Mutational analysis of a minibinder against ribose-5-phosphate isomerase

Target, ribose-5-phosphate isomerase from the unclassified Parcubacteria group: MMLFIGADHRGLLLKEEIKQFLTRKHVAFEDCGAHSLDLQDDFTDYAVAVARKVSESPADHRGIVMCGSGVGVDIVANRFPEVRCALSWEVAIVKQSREHEDINMVAIPAEHIAGSEAIAVVEAFLHTPFSKKEKYIRRIGEINELSQSK

Starting design, a 93-residue minibinder: QRRFKLSPAERDRLREYVGNDPALLNLFAGFFEKNPLPPDITLQAFARRFQAYAQEVLAQNPSLRERFEGADNADYVRLLRALYEVYQERARQ

Predicted starting complex, target first:
């Protein structure tokens, strides 16, 4: 598994907290930006960068994206056919999204979550397996068919 | 309203992060002066309020923007936490 993380200026504090947590846990990751404070940056740049990395190997790569509300990065991520992104601030929702939707990205609303809660969401995202039940595989197939209308 | 200049002790605490740059220290003093915040504000909400203030001020001061932006993320986070601690100390008084 390879993990990619990105945030605009509104998610910068939370991204650094998550990176420190991942480092303490010896979890490898790639920081896709922002790499410095830019109060005029656009969340789209970082969401695109992470979504492209996840799209290279959607079964094996994972992405974490942050902006203020998380909504913008979630929208951008889901424009990528290989990406299934969930906007989440609760562990139970992330676990279910991993188990049922096989999400490969999570969007975190940095302005609306405490750092400890975000870390719990990240842990659930990284460690909850996809259940692989027939009904969930079928529903994911239905989602993928929408993208194949090329 | 009393002026909210940084005290010598507050300037000393921030020196590690911004040295003695008077324009950056004035940016921080202006933030405390113009942004009455709840005494129990979280770090996340403090950061949001600080970023909104800084974005407004720095839009009209390109030289200050260059000195402020571009710091690596770890340095910015350390500065932000130091500012938050200064605010929390003021709020207890």
């Amino acid at each position: 598994m390879m993990l990619f993380i990105g945030a605009d200026h509104r998610g910068l504090l939370l991204k650094e907290e998550i990176k420190q947590f991942l480092t303490r846990k010896h979890v490898a990751f790639e920081d896709c930006g922002a790499h410095s404070l830019d109060l005029q940056d656009d969340f789209t740049d970082y969401a695109v960068a992470v979504a492209r990395k996840v799209s290279e190997s959607p079964a094996d790569h994972r992405g974490i994206v942050m902006c203020g509300s998380g909504v913008g990065v979630d929208i951008v991520a889901n424009r990528f056919p290989e990406v299934r992104c969930a906007l989440s601030w609760e562990v139970a929702i992330v676990k279910q999204s991993r188990e049922h939707e096989d999400i490969n990205m999570v969007a975190i609303p940095a302005e609306h979550i405490a750092g400890s809660e975000a870390i719990a969401v990240v842990e659930a995202f990284l460690h909850t397996p996809f259940s692989k039940k027939e009904k969930y595989i079928r529903r994911i197939g239905e989602i993928n068919e929408l993208s194949q209308s090329k | 309203q009393r002026r909210f200049k940084l005290s010598p002790a507050e300037r000393d605490r921030l020196r590690e992060y911004v040295g003695n740059d008077p324009a950056l220290l004035n940016l921080f003093a202006g933030f405390f002066e113009k942004n009455p915040l709840p005494p129990d504000i979280t770090l996340q909400a403090f950061a949001r309020r600080f970023q909104a203030y800084a974005q407004e001020v720095l839009a009209q001061n390109p030289s200050l923007r260059e000195r402020f932006e571009g710091a690596d993320n770890a340095d910015y986070v350390r500065l932000l936490r130091a500012l938050y601690e200064v605010y929390q100390e003021r709020a207890r008084q």

The site on the target comprised a helical stretch bearing His9, Arg10, Leu12, Leu13, Glu16 and Glu17, a loop from His35 to Gln40, and a segment from Ala110 to Gly115. The binder faced it with helices 3, 4 and 5. All structures and binding outcomes were computed, not measured. Each variant was built on and compared with the current lead, initially the starting design.

Tyrosine in place of the binder's Arg81 was predicted to impair binding severely. The arginine on helix 5 had formed a salt bridge with target Glu17, whereas tyrosine only grazed that residue. The loss of this charge pairing was the likely cause, and the mutation was dropped.

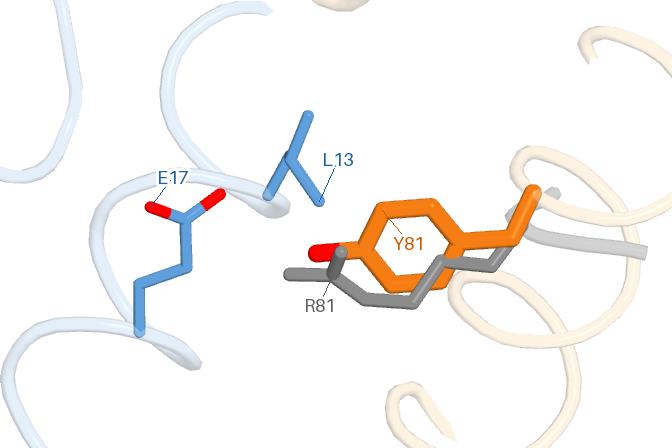
Tyrosine (orange) in place of Arg81 (gray), with target Leu13 and Glu17 (blue). Throughout, dashed lines are the polar contacts of just the one model drawn; the text follows the consensus of the predictions, so the two can differ.

Alanine in place of Gln55, on helix 3, was predicted to be neutral. Alanine still rested against target Leu39 but lacked the glutamine's hydrogen bond to its backbone, and binder Arg65 lost its hydrogen bond to target Gln40. Both bonds appeared dispensable, and the lead was unchanged.

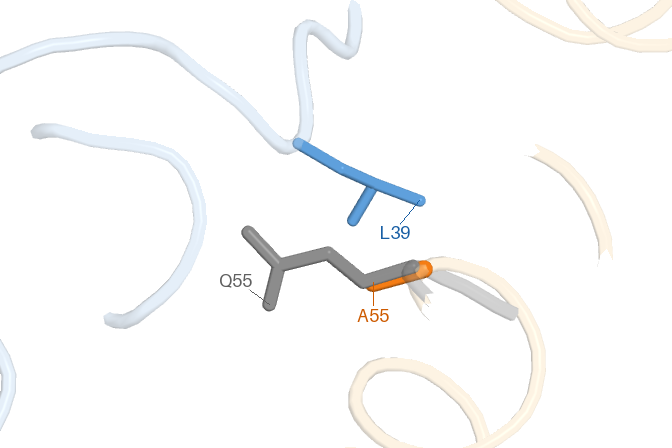
Alanine in place of Gln55, with target Leu39.

Leucine in place of Gln51, together with lysine in place of Asn73, was expected to hurt binding. On helix 3, the glutamine had packed against target His9 and Leu39 and hydrogen-bonded to the His9 backbone; leucine lay against Leu37 instead. On helix 5, lysine kept the asparagine's packing with target Leu12, Glu16 and His35 but lost its hydrogen bonds to Glu16 and the backbone of Ala34 and Ser36. It also brought a positive charge near target Lys19. Binder Gln44 gained a hydrogen bond to target Glu17, but the pair was discarded.

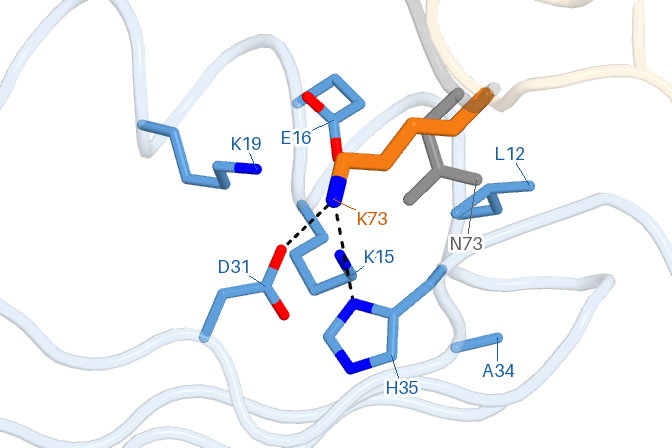
Lysine in place of Asn73, with target Leu12, Glu16, Lys19 and His35.

On its own, leucine in place of Gln51 was predicted to leave binding essentially unchanged, and it was not adopted. It gave up the hydrogen bond to the target's His9 backbone and only brushed His9, Leu37 and Leu39. This tolerance pointed to Lys73 as the liability in the previous variant.

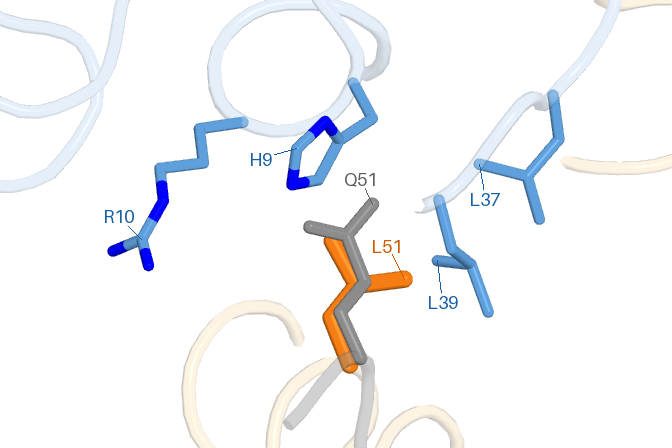
Leucine in place of Gln51, with target His9, Arg10, Leu37 and Leu39.

Combining lysine in place of Ala45 with leucine in place of Gln51 was predicted to be neutral. Neither residue at position 45, on helix 3, made lasting contact with the target, and Leu51 again touched it only lightly. The hydrogen bond from binder Arg65 to target Gln40 disappeared at no evident cost. The starting design remained the lead.

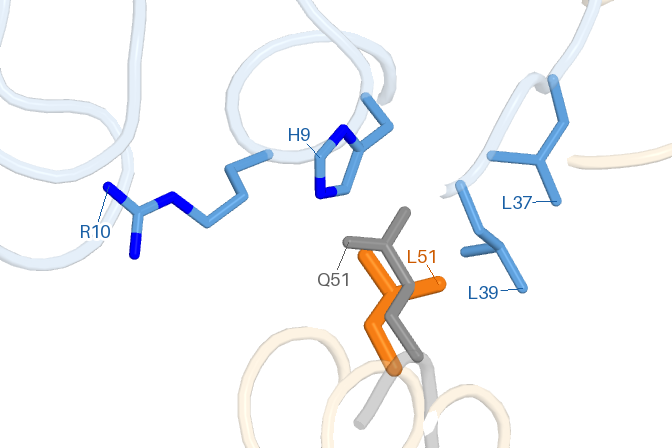
Leucine in place of Gln51 in the double mutant, with target His9, Arg10, Leu37 and Leu39.

Leucine in place of Gln51, paired with glycine in place of Asn73, was predicted to improve binding. Leu51 made only glancing contacts. Glycine gave up all of the asparagine's side-chain interactions and formed a backbone-to-backbone hydrogen bond with target His35. Because Leu51 alone had been neutral, the gain probably came from Gly73, whose lack of a side chain may have let helix 5 settle against the target loop. This variant became the current lead, with both mutations carried forward.

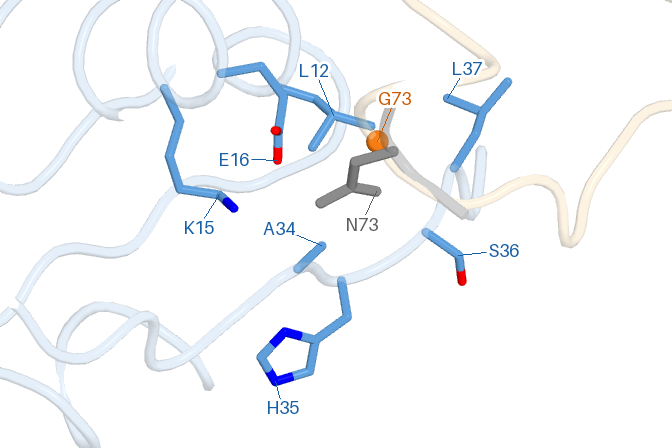
Glycine in place of Asn73, with target Leu12, Glu16, His35 and Ser36.

A variant with histidine in place of Gly70 and isoleucine in place of Leu80 was predicted to be deleterious and was set aside. Binder loop residues Gly70 and Ala71 both lost backbone hydrogen bonds to target Leu37, and the histidine found no stable contact. On helix 5, the β-branched isoleucine scarcely reached target Leu13, against which leucine had packed. Binder Leu51 gained packing with target Leu37. Either mutation could have caused the decline.

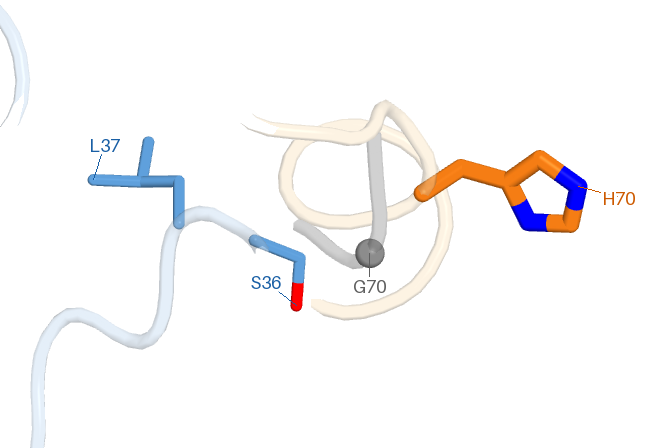
Histidine in place of Gly70, with target Ser36 and Leu37.

Tryptophan in place of Gln44, on helix 3, was expected to hurt binding, so glutamine was retained. The glutamine had hydrogen-bonded to target Glu17 and packed against Ala114. The indole ring spread across Leu13, Glu17, Ala114 and Gly115 but made no such bond. Broader coverage may have been a poor exchange for a polar partner beside the carboxylate.

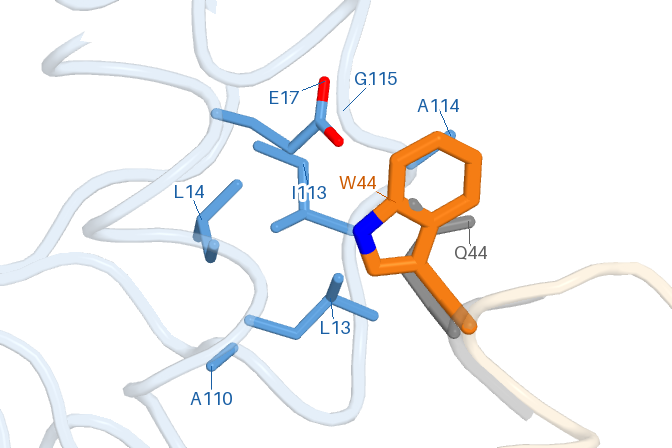
Tryptophan in place of Gln44, with target Leu13, Glu17, Ala114 and Gly115.

With tyrosine in place of Gly73, binding was predicted to be greatly impaired, and the mutation was rejected. The complex could not be modelled reliably, so its contacts were unknown. A bulky ring plausibly did not fit where the glycine backbone had met target His35.

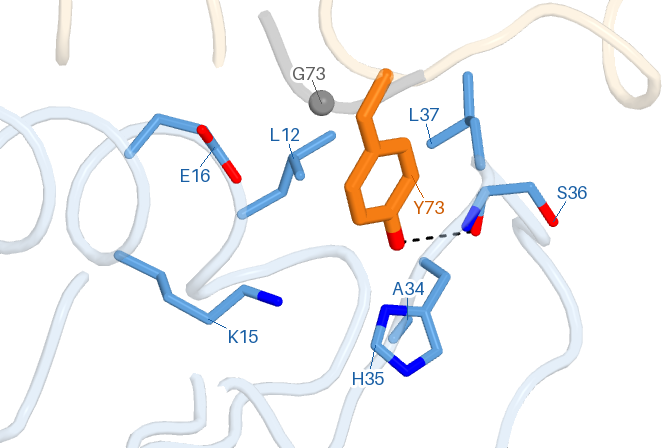
Tyrosine in place of Gly73, with target Leu12, Glu16, His35 and Ser36.

Leucine in place of Phe68, on helix 4, was predicted to be beneficial. Phenylalanine had packed against target Leu37 and Leu39, while leucine only skimmed Leu37, and binder Gln44 lost its packing with target Ala114. These contacts did not explain the gain, although a smaller side chain may have sat more easily beside the target loop. Leu68 was incorporated into the current lead.

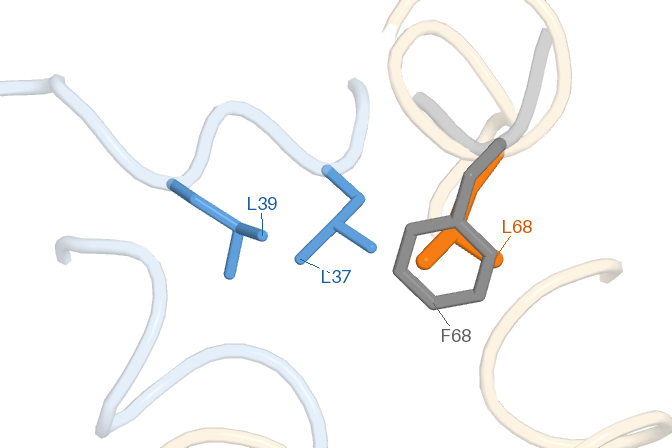
Leucine in place of Phe68, with target Leu37 and Leu39.

Glycine in place of Ala71 was expected to help binding. This binder loop residue lost its backbone hydrogen bond to target Leu37 and made only faint contact with Ser36. Nearby, binder Leu68 now packed against target Leu37, and Arg65 replaced Glu69 in packing against target Leu39. The flexibility of glycine may have allowed helix 4 to seat better. The variant became the current lead.

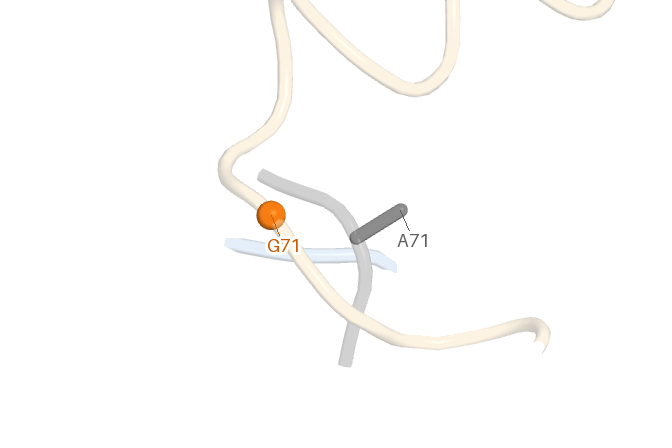
Glycine in place of Ala71, with no target residue close enough to be drawn.

Lysine in place of Ala45, now tested alone, was predicted to have no appreciable effect and was not kept. As before, neither side chain engaged the target consistently, suggesting that the position lay outside the interface.

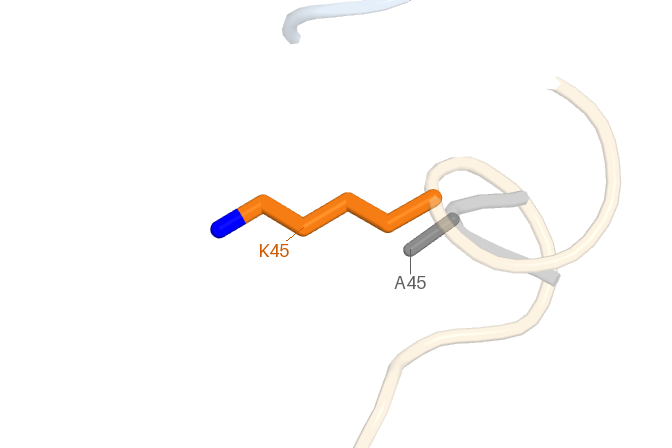
Lysine in place of Ala45, with no target residue near enough to be shown.

Glutamate in place of Gln55 was predicted to be neutral. It preserved the lead's hydrogen bond to target His9 and packing with Leu39, but exchanged the bond to the Leu39 backbone for a salt bridge with Arg10. Together with the alanine result, this suggested that position 55 depended little on any particular polar contact. Glutamine stayed.

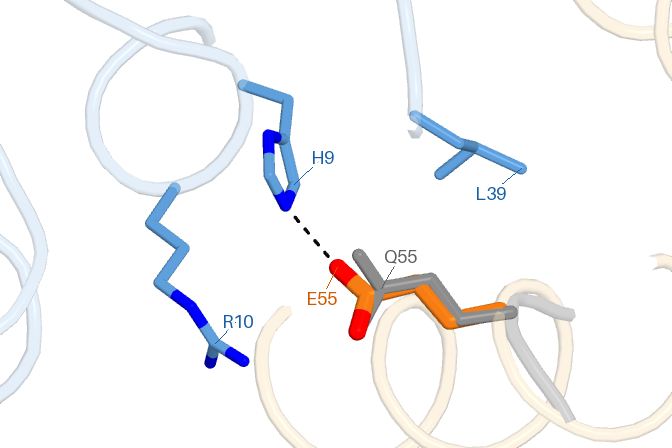
Glutamate in place of Gln55, with target His9, Arg10 and Leu39.

Arginine in place of Gly73 was predicted to be strongly deleterious. It kept the backbone hydrogen bond with target His35, packed against Leu12, Glu16 and His35, and formed salt bridges with Glu16 and Asp31, but it also approached the positively charged Lys15 and Lys19. Elsewhere, binder Gln44 gained a hydrogen bond to target Glu17 and Glu69 regained packing with target Leu39, while Gln55 lost its bond to the Leu39 backbone. Crowding, perhaps compounded by repulsion, seemed to outweigh the added contacts, and Gly73 was retained.

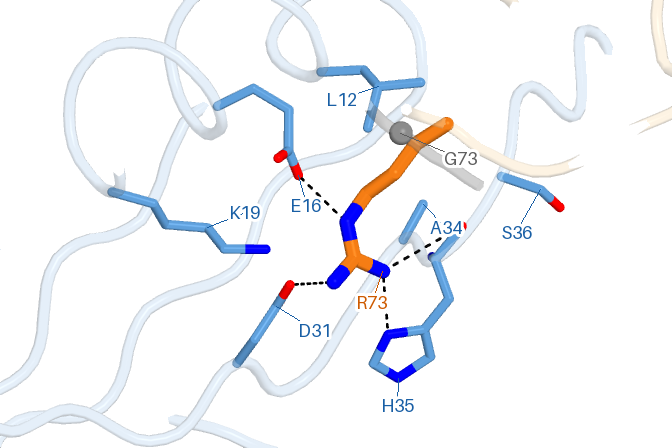
Arginine in place of Gly73, with target Leu12, Glu16, Lys19, Asp31 and His35.

For serine in place of Asp72, the predicted effect was negligible, and the lead was unchanged. Both residues at this binder loop position made only marginal contact with target His35 and Ser36, so the negative charge appeared to matter little.

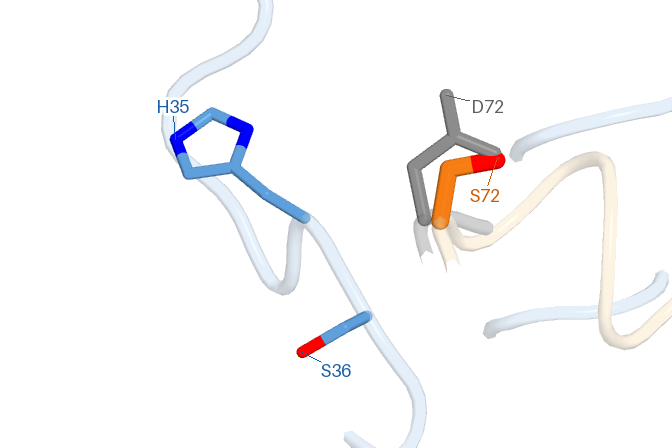
Serine in place of Asp72, with target His35 and Ser36.

Tyrosine in place of Leu51 was expected to hurt binding substantially and was discarded. Leucine had packed against target His9. Tyrosine extended this to Arg10 and Leu39 and hydrogen-bonded to the His9 backbone, but binder Arg65 lost its packing with Leu39. Since glutamine and leucine had both been tolerated, the ring was probably too large for this space.

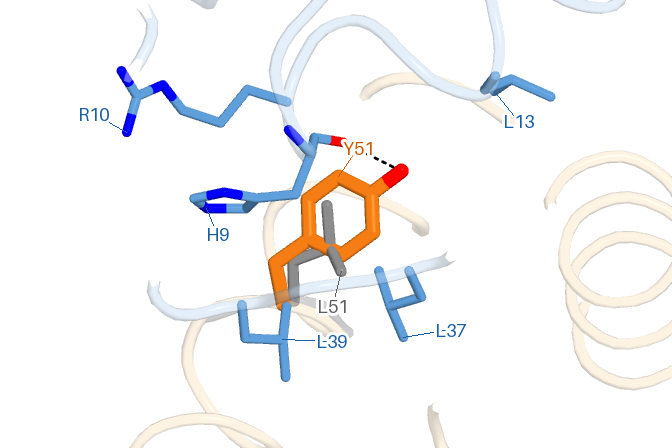
Tyrosine in place of Leu51, with target His9, Arg10 and Leu39.

Leucine in place of Gly73 was predicted to impair binding markedly and was not carried forward. It packed against target Leu12, Glu16 and His35 but lost the backbone hydrogen bond with His35, while binder Gln44 again bonded to target Glu17. As leucine is uncharged, bulk rather than charge seemed to be the common problem at position 73.

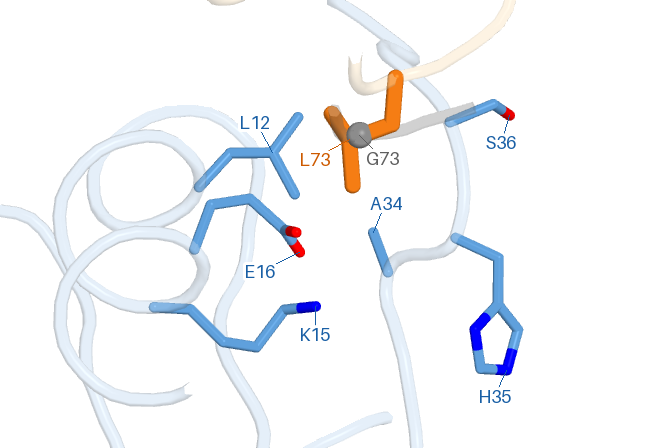
Leucine in place of Gly73, with target Leu12, Glu16 and His35.

Isoleucine in place of Leu43, combined with arginine in place of Leu80, was predicted to be highly deleterious. Both leucines, on helices 3 and 5 respectively, had packed against target Leu13, and the variant yielded no reliable binding geometry. A charged group would suit that hydrophobic contact poorly, but the mutations were not tested separately. Neither was kept.

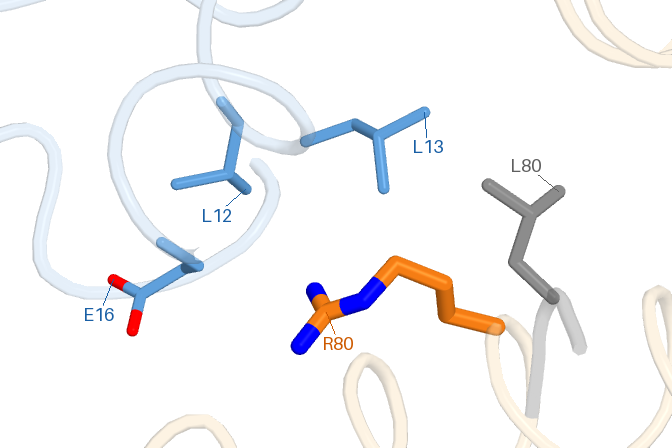
Arginine in place of Leu80, laid onto the earlier design's pose, with target Leu12, Leu13 and Glu16.

The best design carried Leu51, Leu68, Gly71 and Gly73. Its interface was modelled with confidence, and it was predicted to bind far better than the starting design.

Final design: QRRFKLSPAERDRLREYVGNDPALLNLFAGFFEKNPLPPDITLQAFARRFLAYAQEVLAQNPSLRERLEGGDGADYVRLLRALYEVYQERARQ

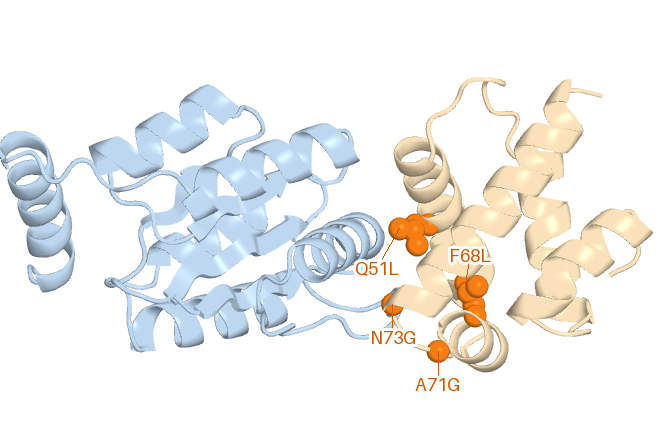
The final complex, with the target in pale blue, the binder in pale orange and side chains that differ from the start as orange spheres.

Overall, the predictions favored a close backbone fit to the target's His35–Gln40 loop, with glycine at binder positions 73 and 71 and leucine rather than phenylalanine at 68. They also favored keeping Arg81 opposite target Glu17, a polar Gln44, and a medium-sized residue at position 51 beside target His9. Binder Leu43, Tyr76, Val77 and Leu80 provided hydrophobic cover for target Leu12 and Leu13, although none was varied alone, and Gly70 was changed only within an unfavorable pair. Positions 45, 55 and 72 tolerated the substitutions tried. The changes to avoid were removal of the charge at 81, large aromatic rings at 44 and 51, and above all bulk at 73, even when it added contacts.